# An antibody against a helical face of a Pseudomonas DUF3077 protein

A lone cysteine sits among the helices of our target, a DUF3077 domain-containing protein from Pseudomonas, and the starting antibody Fv surrounds it with hydrophobic side chains. All structures and outcomes here are computed predictions, not experimental measurements.

Target sequence: MSKTTYLTPQQLFEESMRNIARSTSPAEVDRAGNKAMDRFDALLLIGEIDLAQAGDWAMQACHKATDMLLLIREADQRAADGLEI

Starting antibody: VH: QVQLQQSGPRLVRPSQTLSLTCAISGDSIEKGFSTWSWIRQSPSRGLEWLGRTMYFKLFFNDYAVSVKSRITVNPDTSRNQFTLQLNSVTPEDTALYYCAREQFYDFTRDVFYWGQGTLVTVSS VL: QSALTQPASVSGSPGQSITISCTGTSSNIGRIDSVTWYQQHPDKAPKVLLYYTNTRPSGVSSRFSGSKSGNTASLTISGLQAEDQADYHCSSLADSYTEVFGGGTKLTVL

In silico complex, binder last:
Amino acid sequence: MSKTTYLTPQQLFEESMRNIARSTSPAEVDRAGNKAMDRFDALLLIGEIDLAQAGDWAMQACHKATDMLLLIREADQRAADGLEI
Amino acid sequence: QVQLQQSGPRLVRPSQTLSLTCAISGDSIEKGFSTWSWIRQSPSRGLEWLGRTMYFKLFFNDYAVSVKSRITVNPDTSRNQFTLQLNSVTPEDTALYYCAREQFYDFTRDVFYWGQGTLVTVSS
Amino acid sequence: QSALTQPASVSGSPGQSITISCTGTSSNIGRIDSVTWYQQHPDKAPKVLLYYTNTRPSGVSSRFSGSKSGNTASLTISGLQAEDQADYHCSSLADSYTEVFGGGTKLTVL
């Protein structure tokens, strides 16, 4: 039995979204987001997803990255406010 | 130092396309996670967000539901500007139009810039 | 109608504090700290007073402060001055990733 499994396009999408969501800095969001975009482009190029799907996934990744930047700023502000207790 | 300079016609006939341009100086439209948007203020003085283009490796657009079928926001990286196209206008599209810049995460304090505004009248 | 609800007008006397509310839903104000407050004097473009609910841009007086509780954001102006007489607007990023605005509040300084 092989533990090396070939992830489906859907599983790769979900992994990409989790990687963006676990980011804790703007640099991490940028890296995870760019990796997601490169992955979706690669899947489109080899015909595993069509143009509509690639566009939809890229938009979702962009929106997730936007939310993570806002959440990181919120967390940074709470840390700064905590220092003023 | 970021400045947004608007240009475009001030009178548009019903059923035509409203086109406005926002030229950016002091910053780049290709700066990651920056948002470049169009907002209008109707004669009732309500602000209405129309749409954006945002750079994140590619340009991504979001549009207000009320105009989504008629609007396009086009980035132009070679001229460092972005445009609003609003098709099939009616007199209800008469408004003061602004372009604006926002950034979602930045340590600087000068993250919000607005163009000077363009009053567009839609009438025959 | 506007997606966010603001009072149409508020008034106060010089030196007082006033608060302007902005109420939305869990899909916008309640979702994430994305509230922006704007001040607009007659015939002028809106000017950002606060963003991310309570952060002041450089050059904005500390008399302006913001807070959020649940689906309602608040702008507080302390030490009210005659030049604070203006229209005040709020906006928020909705879960559809569109920006939504309040209807605006006219502040009269008595």

Numbering is sequential along each chain. H: and L: mark the antibody's heavy and light chains, and unprefixed residues belong to the target.

The cysteine, Cys62, meets H:Met54, H:Phe56 and H:Phe60 of CDR-H2. Further along its helix, CDR-H3 covers Leu69 and Leu70, while the light chain lies against Asp67, Leu70 and Leu71. This antibody is our initial working design.

## 1. H:F60Y/L:D33K

The H:F60Y/L:D33K variant is predicted to bind more weakly. H:Phe60 nestles among Met37, Ala58, Met59 and Cys62, whereas tyrosine only grazes Gly55, perhaps because its hydroxyl suits that nonpolar patch poorly. In CDR-L1, lysine removes the like-charge pairing of L:Asp33 with Glu74 but forms no salt bridge in return. Either replacement could be responsible.

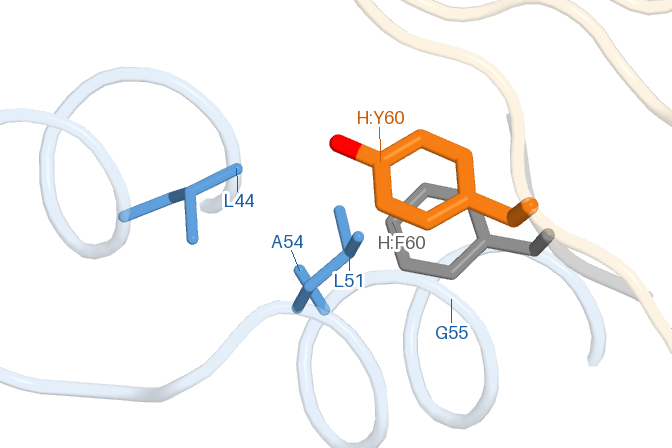
H:F60Y near Leu51, Ala54 and Gly55, with the old binder overlaid on the new pose, the old side chain gray, the new one orange and target residues blue. Here and below, any dashes link polar atoms that lie close in one sampled model; some don't hold up in repeat predictions, and the text doesn't count them.

## 2. H:M54D/H:Y105W

With H:M54D/H:Y105W, the modelled interface deteriorates. Aspartate gives up the methionine's contact with Cys62. In CDR-H3, H:Tyr105 lies against Pro26, Leu69, Ile72 and Arg73 and hydrogen-bonds to Asp76; the bulkier tryptophan meets Ala65 and Leu69 instead. The antibody shifts, picking up contacts elsewhere but drawing H:Phe56 off Cys62.

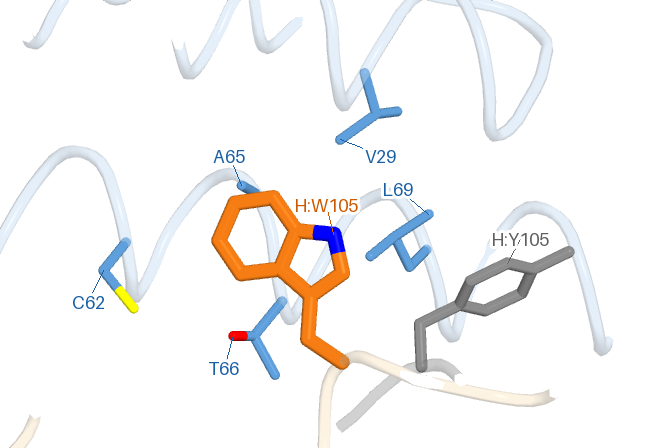
H:Y105W near Ala65, Thr66 and Leu69, with the old binder overlaid on the new pose.

## 3. H:F33P/H:Y105K

H:F33P/H:Y105K is predicted to impair binding. The ring of H:Phe33 in CDR-H1 rests against Asp30 and Leu69, while proline finds no lasting contact. Lysine retains only Leu69 of the tyrosine's partners, and H:Phe60 leaves Cys62. Lost aromatic surface is a plausible cause.

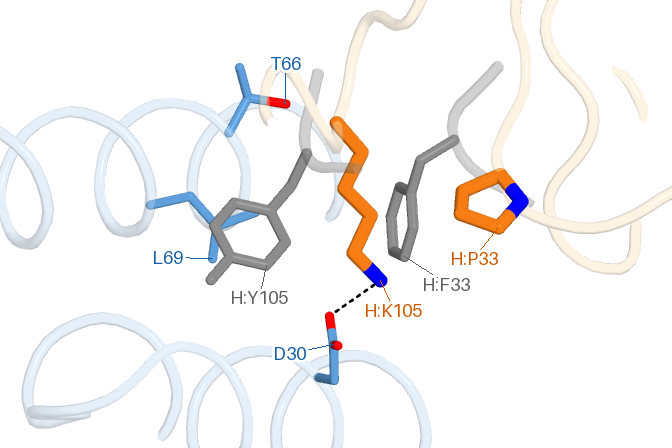
H:F33P/H:Y105K near Asp30, Thr66 and Leu69, with the old binder overlaid on the new pose.

## 4. H:M54Y/L:L93V

The antibody carrying H:M54Y/L:L93V is predicted to bind more weakly. Tyrosine reaches Met59 as well as Cys62, but the pose moves and H:Phe60 loses the cysteine, which suggests crowding. In CDR-L3, valine forfeits the faint contact of L:Leu93 with Thr66 and Leu70.

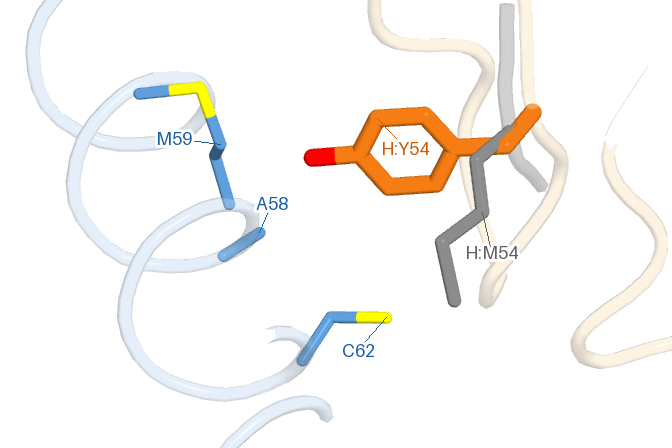
H:M54Y near Ala58, Met59 and Cys62, with the old binder overlaid on the new pose.

## 5. H:F56V/L:I32N

The modelled interface deteriorates with H:F56V/L:I32N. H:Phe56 spans Gly33, Met37, Cys62 and Ala65, but the short valine reaches only Met37. In CDR-L1, L:Ile32 covers Asp67, Leu70 and Leu71, and the polar asparagine keeps just Leu70. Both replacements appear to leave hydrophobic surface uncovered.

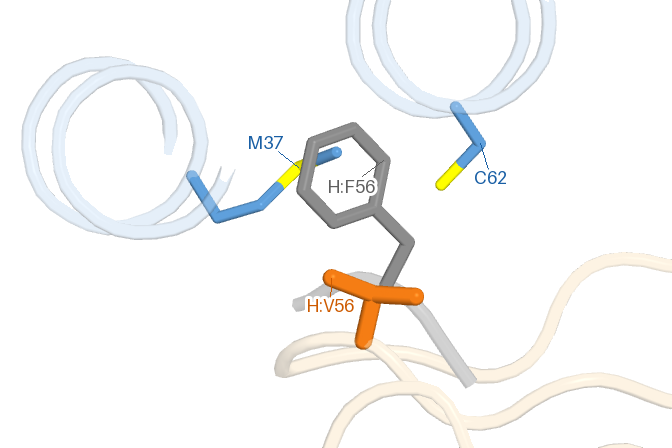
H:F56V near Met37 and Cys62, with the old binder overlaid on the new pose.

## 6. H:F33M/L:I32V

H:F33M/L:I32V is predicted to impair binding severely. Methionine loses the phenylalanine's hold on Leu69 and merely brushes Asp30 and Ala65. Valine, one carbon smaller than isoleucine, scarcely reaches Leu70 and Leu71. Both positions stay hydrophobic, so size and shape probably matter too.

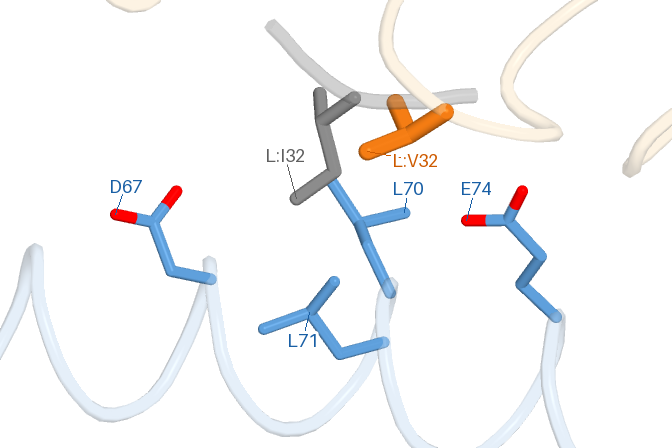
L:I32V beside Asp67, Leu70, Leu71 and Glu74.

## 7. H:Y105K/L:Y97T

The H:Y105K/L:Y97T variant is predicted to bind far more weakly. It removes both the H:Tyr105 ring and that of L:Tyr97 in CDR-L3, which leans on His63 and Asp67 and hydrogen-bonds to the latter. The variant cannot be placed reliably on the target, so we cannot say what its new side chains touch.

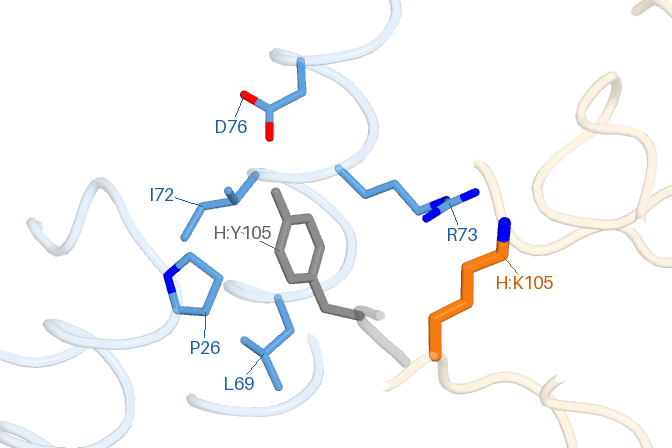
H:Y105K near Pro26, Leu69, Ile72, Arg73 and Asp76, with the variant overlaid on the earlier pose.

## 8. H:Y105F/L:L93T

H:Y105F/L:L93T leaves predicted binding about the same. Phenylalanine keeps only Leu69 and cannot hydrogen-bond to Asp76, while threonine makes no steady contact. The contacts alone would suggest a loss; possibly a six-membered ring against Leu69 supplies most of what this position needs. The starting antibody remains the working design.

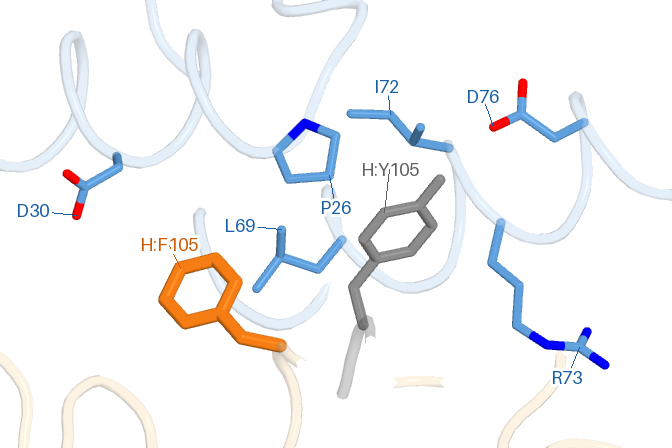
H:Y105F beside Pro26, Leu69, Ile72, Arg73 and Asp76.

## 9. H:K57R

H:K57R is predicted to improve binding. In CDR-H2, H:Lys57 lies along Met37 and forms a salt bridge with Asp38. Arginine preserves these, adds a salt bridge to Asp41 and hydrogen-bonds to the side chain and backbone of Asn34. Its broad guanidinium group seems well suited to spanning the aspartates. This variant becomes the working design.

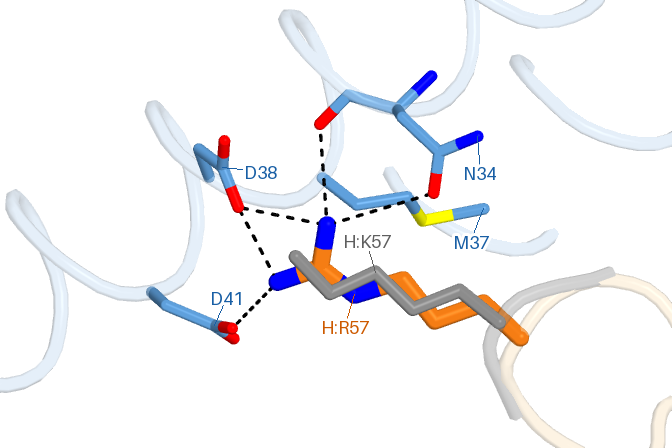
H:K57R beside Asn34, Met37, Asp38 and Asp41.

## 10. H:G32S/L:I32L

With H:G32S/L:I32L, the modelled interface improves. Serine gives CDR-H1 a hydrogen bond to Asp30 where glycine had no stable contact. Leucine covers Asp67, Leu70 and Leu71 as isoleucine did, and L:Thr55 now meets Arg73. This comparison cannot divide the credit, and both replacements are carried forward.

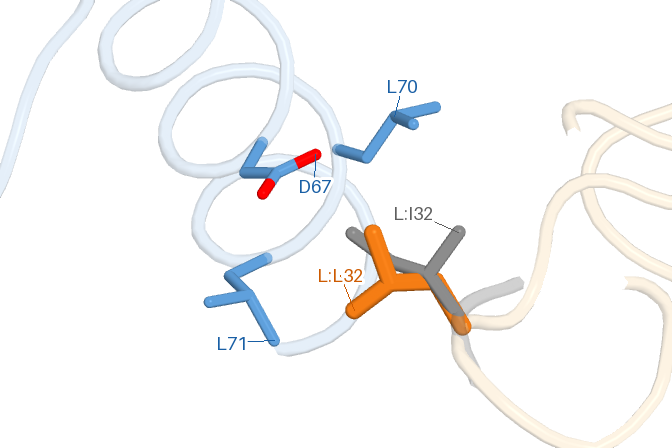
L:I32L beside Asp67, Leu70 and Leu71.

## 11. H:S32N

H:S32N is predicted to impair binding. Asparagine still hydrogen-bonds to Asp30, so the local contact does not explain the result. H:Arg57 does lose a hydrogen bond to Asn34, hinting that the larger side chain disturbs its surroundings. Serine stays.

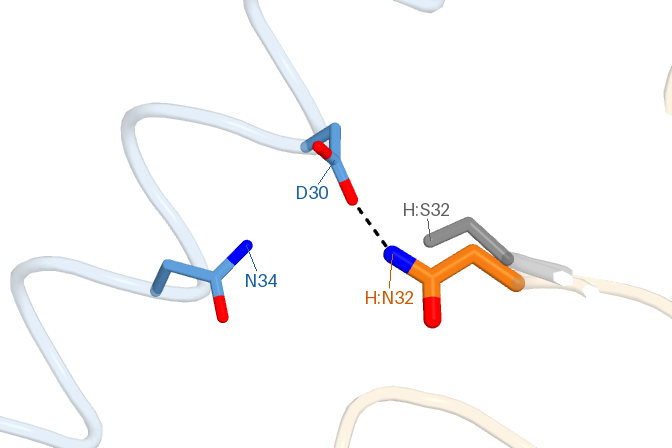
H:S32N beside Asp30 and Asn34.

## 12. H:F60P/H:F104Y

The H:F60P/H:F104Y variant is predicted to bind more weakly. Proline retains only Met59 from the patch under H:Phe60. In CDR-H3, H:Phe104 covers Thr66, Leu69 and Leu70, but tyrosine here touches just Thr66. The antibody shifts, H:Phe33 leaves Leu69 and H:Arg57 loses its hydrogen bonds to Asn34. Neither replacement is kept.

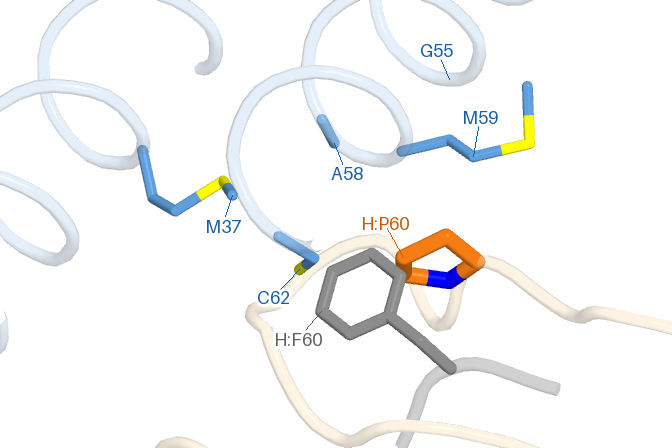
H:F60P beside Met37, Ala58, Met59 and Cys62.

## 13. H:F56M/H:F104Y

With H:F56M/H:F104Y, the antibody is predicted to bind more tightly. The flexible methionine holds Met37, Cys62 and Ala65 while releasing Asp30 and Gly33. H:Tyr104 now keeps Thr66, Leu69 and Leu70, which points to proline as the likelier problem in the previous variant. H:Asp106 gains contact with Arg73, and H:Arg57 rests against Asn34 without its hydrogen bonds. Both replacements enter the working design, though their separate effects are unknown.

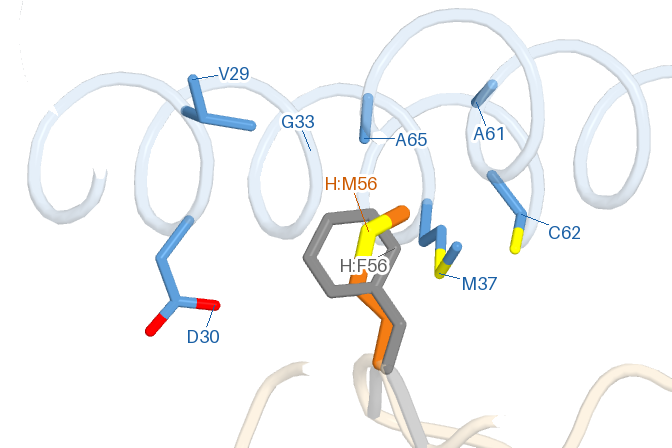
H:F56M beside Asp30, Gly33, Met37, Cys62 and Ala65.

## 14. L:L32I

The modelled interface deteriorates with the reversion L:L32I. Both isomers touch Asp67, Leu70 and Leu71, but with isoleucine H:Asp106 loses Arg73. Side-chain branching may subtly affect how the loops settle. Leucine, now tested in isolation, is retained.

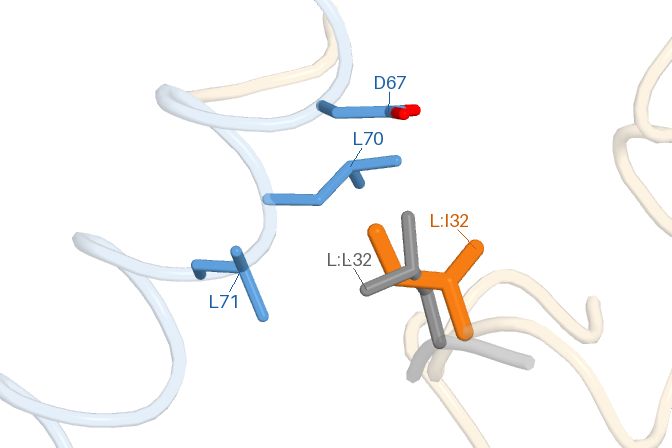
L:L32I beside Asp67, Leu70 and Leu71.

## 15. H:R57K

The reversion H:R57K leaves predicted binding essentially unchanged. Lysine keeps Asn34, Met37 and the Asp38 salt bridge but loses Asp41, and H:Met56 slips off Met37. Arginine's earlier advantage may therefore depend on the surrounding residues. The working design keeps arginine.

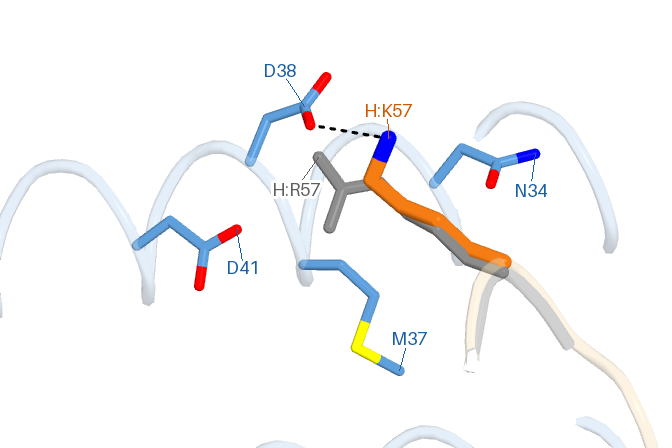
H:R57K beside Asn34, Met37, Asp38 and Asp41.

## What the target wants

The best design is variant 13, carrying H:G32S/H:F56M/H:K57R/H:F104Y/L:I32L. It is predicted to bind far more tightly than the starting antibody, with a confidently modelled interface.

Final antibody: VH: QVQLQQSGPRLVRPSQTLSLTCAISGDSIEKSFSTWSWIRQSPSRGLEWLGRTMYMRLFFNDYAVSVKSRITVNPDTSRNQFTLQLNSVTPEDTALYYCAREQYYDFTRDVFYWGQGTLVTVSS VL: QSALTQPASVSGSPGQSITISCTGTSSNIGRLDSVTWYQQHPDKAPKVLLYYTNTRPSGVSSRFSGSKSGNTASLTISGLQAEDQADYHCSSLADSYTEVFGGGTKLTVL

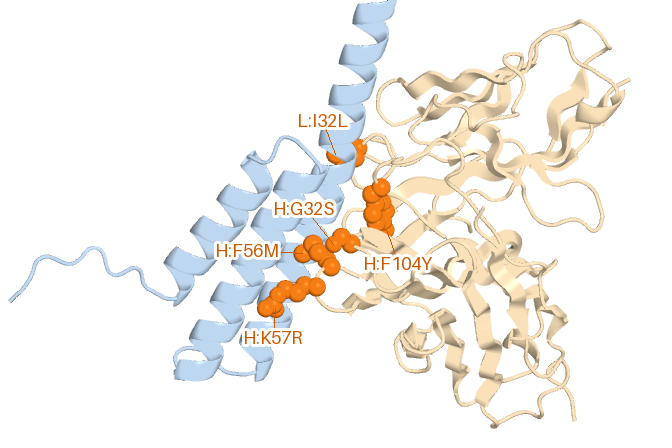
The final complex, with the target pale blue, the antibody pale orange and side chains that differ from the start as orange spheres.

Around Met37 and Cys62, the predictions favor closely fitted hydrophobic side chains: H:Met54, H:Met56 and H:Phe60. Around Leu69 they favor the aromatic rings of H:Phe33, H:Tyr104 and H:Tyr105, although the hydroxyl of the last appears dispensable. L:Leu32 is preferred to isoleucine over Leu70 and Leu71, with L:Tyr97 retained beside His63 and Asp67.

The target's charged residues receive complementary partners in the favored design: the small donor H:Ser32 at Asp30, a positive side chain such as H:Arg57 at Asp38, L:Arg31 at Asp67 and H:Asp106 at Arg73.

The predictions disfavor shortening the hydrophobic side chains, replacing them with charged residues or proline, and enlarging H:Met54, H:Phe60 or H:Tyr105. Those cautions come from paired replacements, so the overall pattern is firmer than the verdict on any one position.